# A nanobody against a Chloroflexota cytotoxin

Our target is a cytotoxin from an unclassified Chloroflexota bacterium, possibly just one domain of it. The site takes in its N-terminal strand and the neighbouring helices, where hydrophobic side chains lie among lysines and arginines.

Here is the target: MKTVRVLVQPREAEVVRRLAPDPKKRVRAVLNALQDDPRLGEPLIGDLLGLWKVPVGQYRVVYRSRRRLVEIVSVGPRETIYIDLIRERRARGKG

Here is our starting binder, a nanobody: QVQLVETGGGLVQPGGSLRLSCTASGFDVDLYEMTWYRQAPGKQRELVAVIYNLNDRTNYTDSVRGRFTISRDNTKNMVYLQMNSLKPEDTAVYYCNVEQLNSWGQGTQVTVSS

This is the structural model for those sequences.
């Protein structure tokens, strides 16, 4: 079965839209590749367990994969993306 | 700012062809499912065609399958509807839509009449 759906929420789609042309092209290529191979990236550990990443130059594409669905969780600079995601998880109050 | 503008409608004889264009701004058309709807006088708006995000997969309502083709041009950020073998029952206002953003264009009138 060839179809894996890649879900990009409007917030993440807006981030991709605003990227400079070269990183934008490369991120789009990653999004397309995830339709064929959801294990393209590397799994994250610790506070971000359950998420995966794909490096794209100075950017990272962070996603969750389950069955036939890849959900894009975040697209952003490598320097801040993990810290921002950890803060976001903690702000949701693990409880 | 999300905007959709449909163009290409007009008056055409049965059996003729038209190509509708939808110019999108404020979002990238390849990251969203893009849809053409139509509304004939006195009828409810109905789905005509859809092109799915990130790939070339499409789907059509039965009455237009084989006659209409939806496509997009990511470079121009546009979506098209090629309408061939037009029939009087295709007469309607045609709308471009991105459902995830709840955004619609103002529509373009297609009239098929002898």
């Amino acid at each position: 079965m060839k179809t894996v759906r890649v879900l990009v929420q409007p917030r993440e789609a807006e981030v991709v839209r605003r990227l400079a042309p070269d990183p934008k092209k490369r991120v789009r290529a990653v999004l397309n590749a995830l339709q064929d191979d959801p294990r393209l990236g590397e799994p994250l550990i610790g506070d971000l367990l359950g998420l995966w990443k794909v490096p794209v130059g100075q950017y990272r594409v962070v996603y969750r994969s389950r069955r036939r669905l890849v959900e894009i969780v975040s697209v952003g600079p490598r320097e801040t993306i993990y810290i921002d995601l950890i803060r976001e998880r903690r702000a949701r109050g693990k409880g | 700012q999300v905007q959709l503008v449909e163009t290409g409608g007009g008056l055409v004889q049965p059996g003729g062809s038209l190509r509708l264009s939808c110019t999108a701004s404020g979002f990238d058309v390849d990251l969203y499912e893009m849809t053409w709807y139509r509304q004939a006088p006195g009828k409810q708006r109905e789905l005509v065609a859809v092109i799915y995000n990130l790939n070339d997969r499409t789907n059509y309502t039965d009455s237009v399958r084989g006659r209409f083709t939806i496509s997009r041009d990511n470079t121009k950020n546009m979506v098209y509807l090629q309408m061939n073998s037009l029939k009087p029952e295709d007469t309607a206002v045609y709308y471009c839509n991105v459902e995830q953003l709840n955004s619609w264009g103002q529509g373009t009138q297609v009239t098929v009449s002898s």

We number each chain sequentially, without an antibody numbering scheme. All the structures and binding effects we discuss are computed, not measured. Every change is in the binder, and each mutant is compared with its parent, the best design so far. Only a mutant that beats its parent is carried forward.

## Asp28 to Val

Predicted binding deteriorates after Asp28 to Val. In the parent, this CDR1 aspartate lies against the target's Arg17 and forms salt bridges with its Lys24 and Arg28. The mutant has no reliable pose, plausibly because valine offers that positive patch no opposing charge.

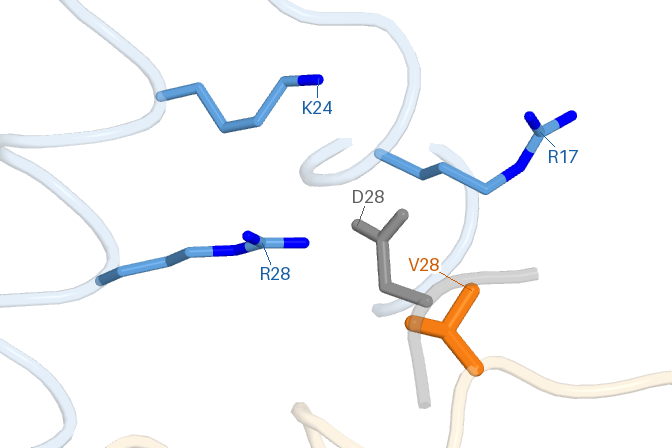
Asp28 to Val near Arg17, Lys24 and Arg28, with the old side chain gray, the new one orange and target residues blue. Here and below, any dashes link polar atoms that lie close in one sampled model; a bond that most other predictions lack is treated as absent in the text.

## Asn55 to Gln

With Asn55 to Gln, the predicted complex is looser. Asn55, in CDR2, hydrogen-bonds to the target's Gln35. Glutamine keeps the amide but adds a carbon, and the placement becomes uncertain, so length may matter here.

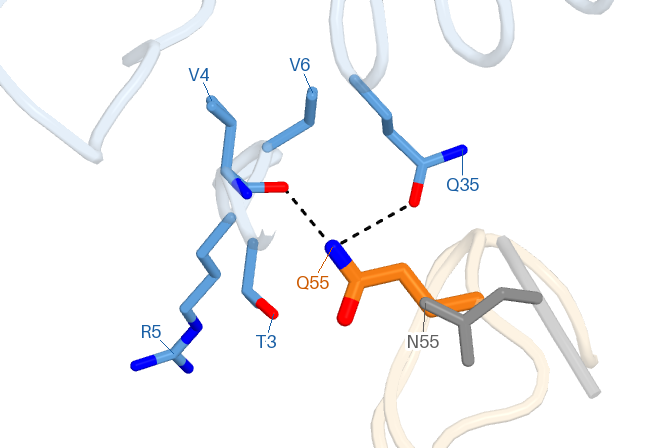
Asn55 to Gln, with the target's Arg5, Val6 and Gln35.

## Leu54 to Arg and Asn55 to Tyr

If we change Leu54 to Arg and Asn55 to Tyr, the complex is expected to form less readily. Leu54 normally nestles against the target's Val6 and Leu31. We put a charge on that hydrophobic patch and a bulky ring next door, and either could explain why no dependable pose emerges.

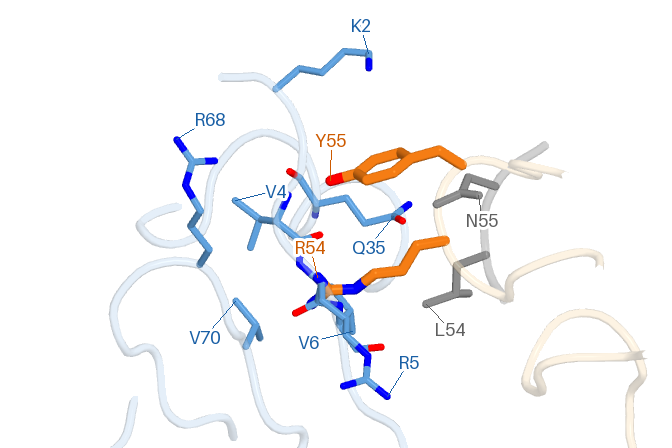
Leu54 to Arg and Asn55 to Tyr, laid onto the parent's pose near the target's Val6 and Gln35.

## Arg57 to Gly and Glu99 to Pro

According to the prediction, Arg57 to Gly with Glu99 to Pro makes the binder better at holding the target. Arg57, in CDR2, only grazes the target's Thr3, and Glu99, in CDR3, has no lasting contact. Neither replacement engages the target, and Asn55 even loses its bond to Gln35, so contacts don't explain the gain. This is our new parent.

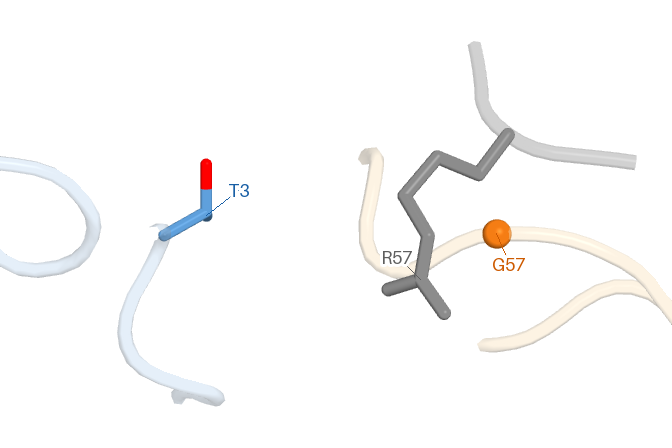
Arg57 to Gly beside the target's Thr3.

## Asp30 to Gln and Asp56 to Asn

Modelled binding deteriorates sharply after Asp30 to Gln and Asp56 to Asn. In the parent, Asp30 in CDR1 forms a salt bridge with the target's Arg28, while Asp56 in CDR2 pairs with its Arg5 and hydrogen-bonds to its Gln35. Neutral amides cannot make salt bridges, which may be why the pose becomes unreliable, though we can't apportion the loss.

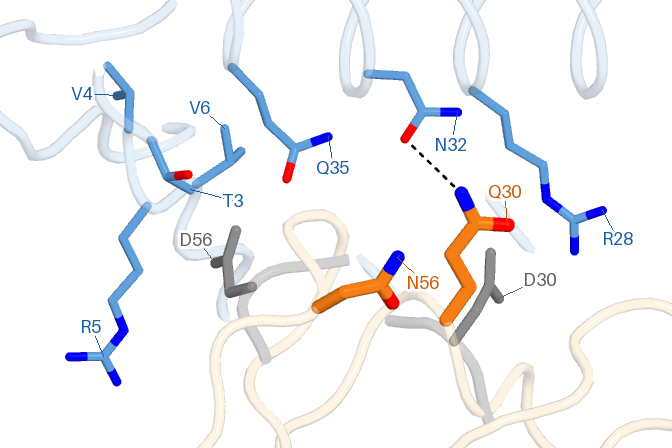
Asp30 to Gln and Asp56 to Asn, with the target's Arg5, Arg28 and Gln35.

## Gly57 to Lys and Gln100 to Glu

With Gly57 to Lys and Gln100 to Glu, we expect a much looser complex. Gly57 has no stable contact, and Gln100, in CDR3, just brushes the target's Val8 and Pro10. The mutant cannot be placed with confidence, and such faint contacts tell us little about which new charge is responsible.

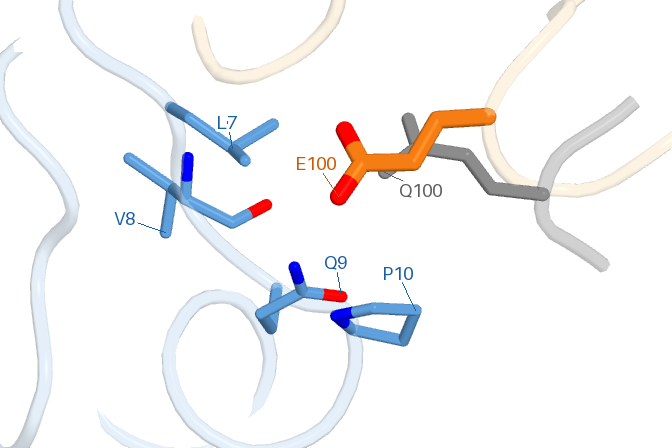
Gln100 to Glu beside the target's Val8, Gln9 and Pro10.

## Tyr52 to Arg

If Tyr52 becomes Arg, the complex is predicted to form more readily. The CDR2 tyrosine hardly reaches the target's Arg5, whereas arginine lies against it. That brings like charges together, but arginines can stack their flat ends, and the added contact may outweigh the repulsion. We carry Arg52 forward.

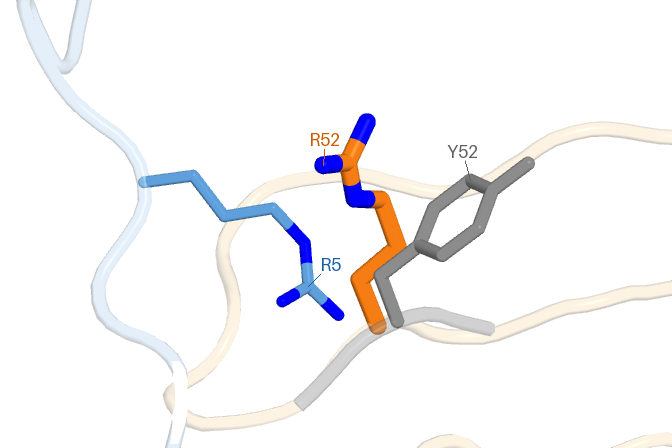
Tyr52 to Arg beside the target's Arg5.

## Phe27 to Trp

In the model, Phe27 to Trp leaves the binder far worse at holding the target. Phe27, in CDR1, only skims the target's Arg17, yet with tryptophan we get no trustworthy pose. Perhaps phenylalanine supports the loop's shape in a way the larger ring cannot.

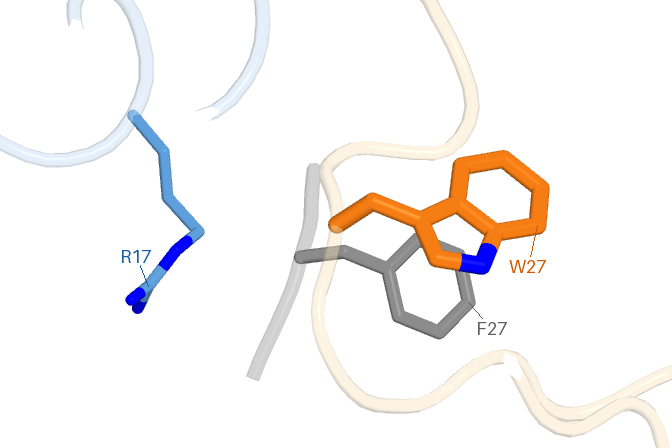
Phe27 to Trp near the target's Arg17.

## Arg52 to Phe

Computed binding deteriorates after Arg52 to Phe. Phenylalanine still rests against the target's Arg5 and removes the like-charge pairing, so contacts alone don't account for this. Arginine beats both aromatic rings here, perhaps through its reach and flexibility.

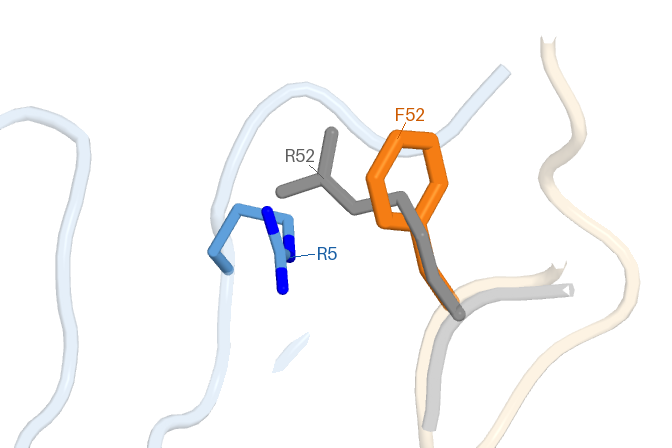
Arg52 to Phe beside the target's Arg5.

## Leu54 to His and Leu101 to Ala

With Leu54 to His and Leu101 to Ala, the predicted complex is much looser. Leu54 covers the target's Val6 and Leu31, and Leu101, in CDR3, meets its Pro10. Histidine is more polar and alanine much smaller, so we may be weakening both hydrophobic contacts at once. No clear binding arrangement remains.

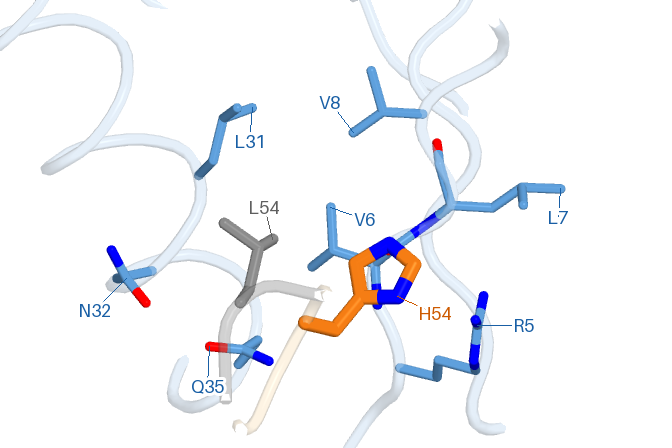
Leu54 to His, laid onto the parent's pose near the target's Val6, Leu31 and Gln35.

## Arg52 to Tyr and Leu101 to Pro

If we take Arg52 to Tyr and Leu101 to Pro, the complex is expected to form far less readily. The pose is too uncertain to show what becomes of the contacts with the target's Arg5 and Pro10. We already know tyrosine is less favored at 52, and proline may add to the cost by shortening the side chain and constraining CDR3.

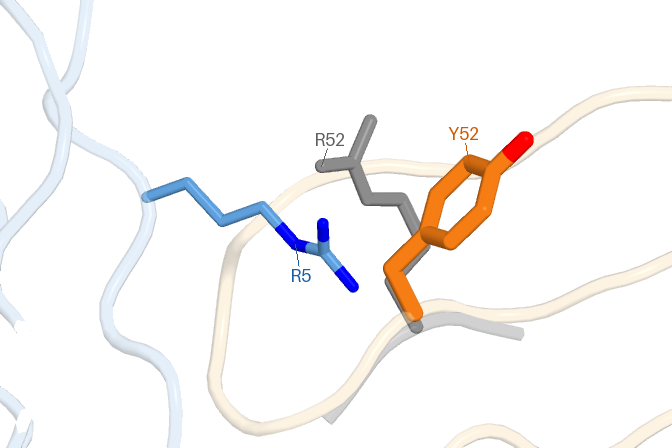
Arg52 to Tyr beside the target's Arg5.

## Phe27 to Tyr and Leu101 to Ile

The prediction for Phe27 to Tyr with Leu101 to Ile is a binder far worse at holding the target. Tyrosine still grazes the target's Arg17, and isoleucine still meets its Pro10. Both changes look conservative, and the contacts leave this large loss unexplained.

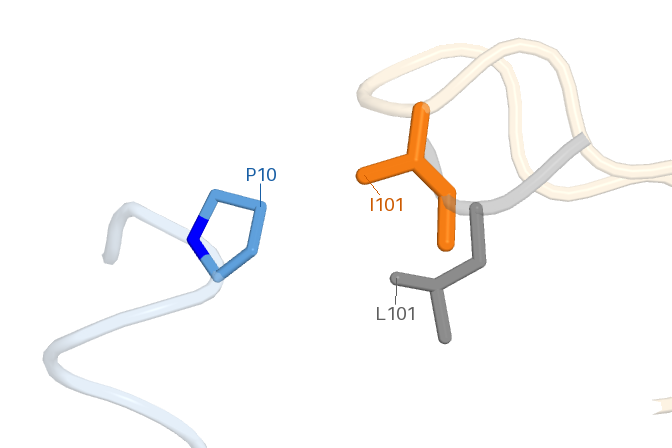
Leu101 to Ile beside the target's Pro10.

## Asp30 to Glu and Asp56 to Gly

Predicted binding improves after Asp30 to Glu and Asp56 to Gly. The longer glutamate keeps the salt bridge with the target's Arg28 and also lies along that side chain. Asp56, in this parent, only brushes the target's Val4, Arg5 and Gln35. Glycine instead uses its backbone to hydrogen-bond with Gln35 and with the backbone of the target's Lys2.

Nearby, Arg52 gains contact with the target's Met1, while Leu54 and Asn55 engage its Asn32. Losing a side chain may let CDR2 settle closer, but we can't credit either change alone. Both go into the new parent.

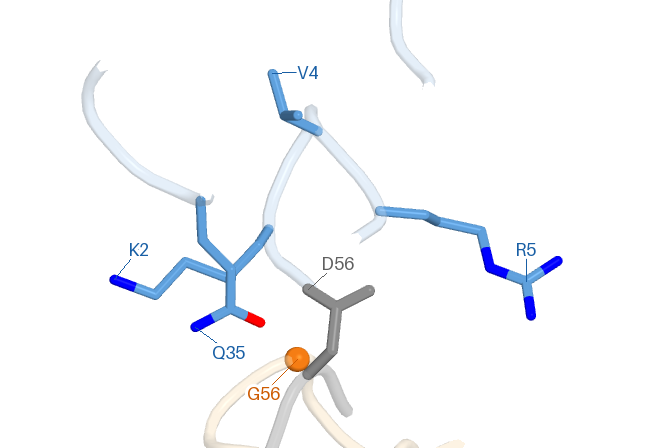
Asp56 to Gly, with the target's Lys2, Val4, Arg5 and Gln35.

## Tyr32 to His

With Tyr32 to His, the modelled complex is looser. Tyr32, in CDR1, sits against the target's Pro10 and Ala13, which the smaller, more polar histidine scarcely reaches. Gln100 picks up contact with Pro10, but Arg52 loses Met1 and Gly56 loses its bond to Lys2. The larger ring seems to help seat the whole binder.

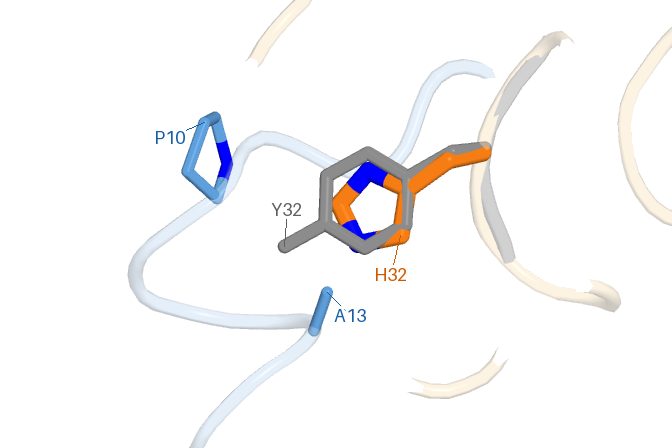
Tyr32 to His beside the target's Pro10 and Ala13.

## Phe27 to Asn and Glu30 to Thr

If Phe27 becomes Asn and Glu30 becomes Thr, the complex is predicted to form much less readily. Asn27 just brushes the target's Glu14 and Arg17. Thr30 offers the target's Arg28 a hydrogen bond in place of a salt bridge and close packing. The binder's Asp28 switches from Lys24 to Arg28, and its Glu33 pairs with Arg5. Those new bridges apparently cannot make up for the lost ring, the lost acid, or both.

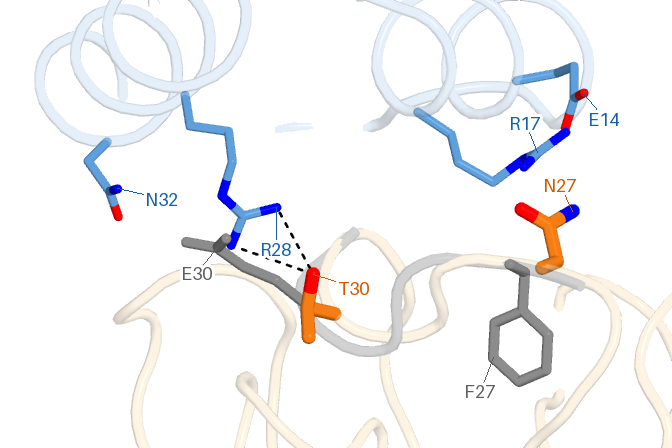
Phe27 to Asn and Glu30 to Thr, with the target's Glu14, Arg17 and Arg28.

## Thr58 to Phe and Gln100 to Tyr

According to the model, Thr58 to Phe with Gln100 to Tyr makes the binder worse at holding the target. Position 58, in CDR2, only skims the target's Met1 either way. Tyr100 trades glutamine's hydrogen bond to the Val8 backbone for one to the target's Gln9, and leans on its Leu7 and Pro10. Asn55 draws closer to Asn32, but Tyr32 loses Pro10, so the two tyrosines may be competing for space.

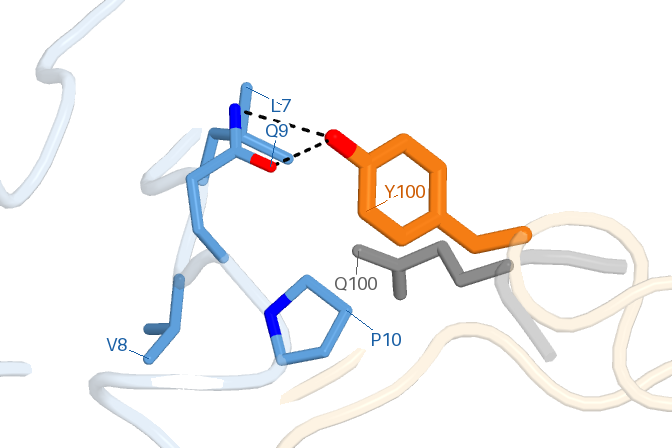
Gln100 to Tyr, with the target's Leu7, Val8, Gln9 and Pro10.

## What this target wants from a binder

Our best design carries Asp30 to Glu, Tyr52 to Arg, Asp56 to Gly, Arg57 to Gly and Glu99 to Pro. It is predicted to bind far better than the start, with a confidently modelled interface.

Here is its sequence: QVQLVETGGGLVQPGGSLRLSCTASGFDVELYEMTWYRQAPGKQRELVAVIRNLNGGTNYTDSVRGRFTISRDNTKNMVYLQMNSLKPEDTAVYYCNVPQLNSWGQGTQVTVSS

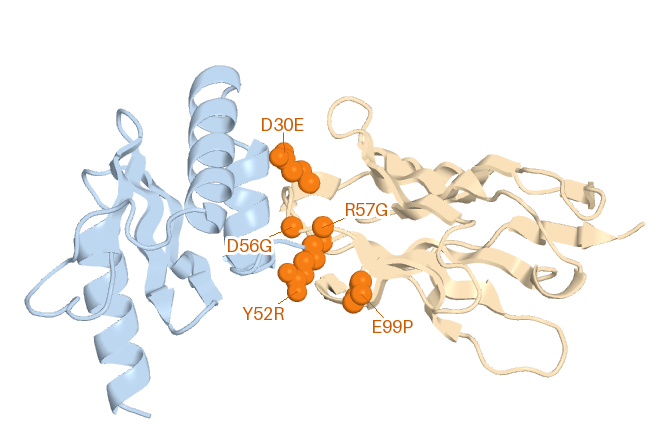
The final complex, with the target pale blue, the binder pale orange and the changed side chains as orange spheres.

The predictions favor acids at binder positions 28 and 30, facing the target's Lys24 and Arg28. They favor hydrophobic cover for its nonpolar patches: the binder's Leu31 against Ala13 and Val16, Tyr32 and Leu101 against Pro10, and Leu54 against the target's Val6 and Leu31.

Along the target's N-terminal stretch, they favor Arg52 beside Met1 and Arg5, and hydrogen bonds to the backbone, which Arg52, Asn53, Gly56 and Gln100 supply. A compact Asn55 meets the target's Asn32, followed by glycines at 56 and 57, although those glycines and Pro99 each arrive with another change.

The predictions argue against neutralizing the CDR1 acids, enlarging position 55, shrinking Tyr32, or replacing Phe27, Leu54 or Leu101. Much of that evidence comes from paired changes, but Phe27 reminds us that a residue can matter while making almost no contact with the target.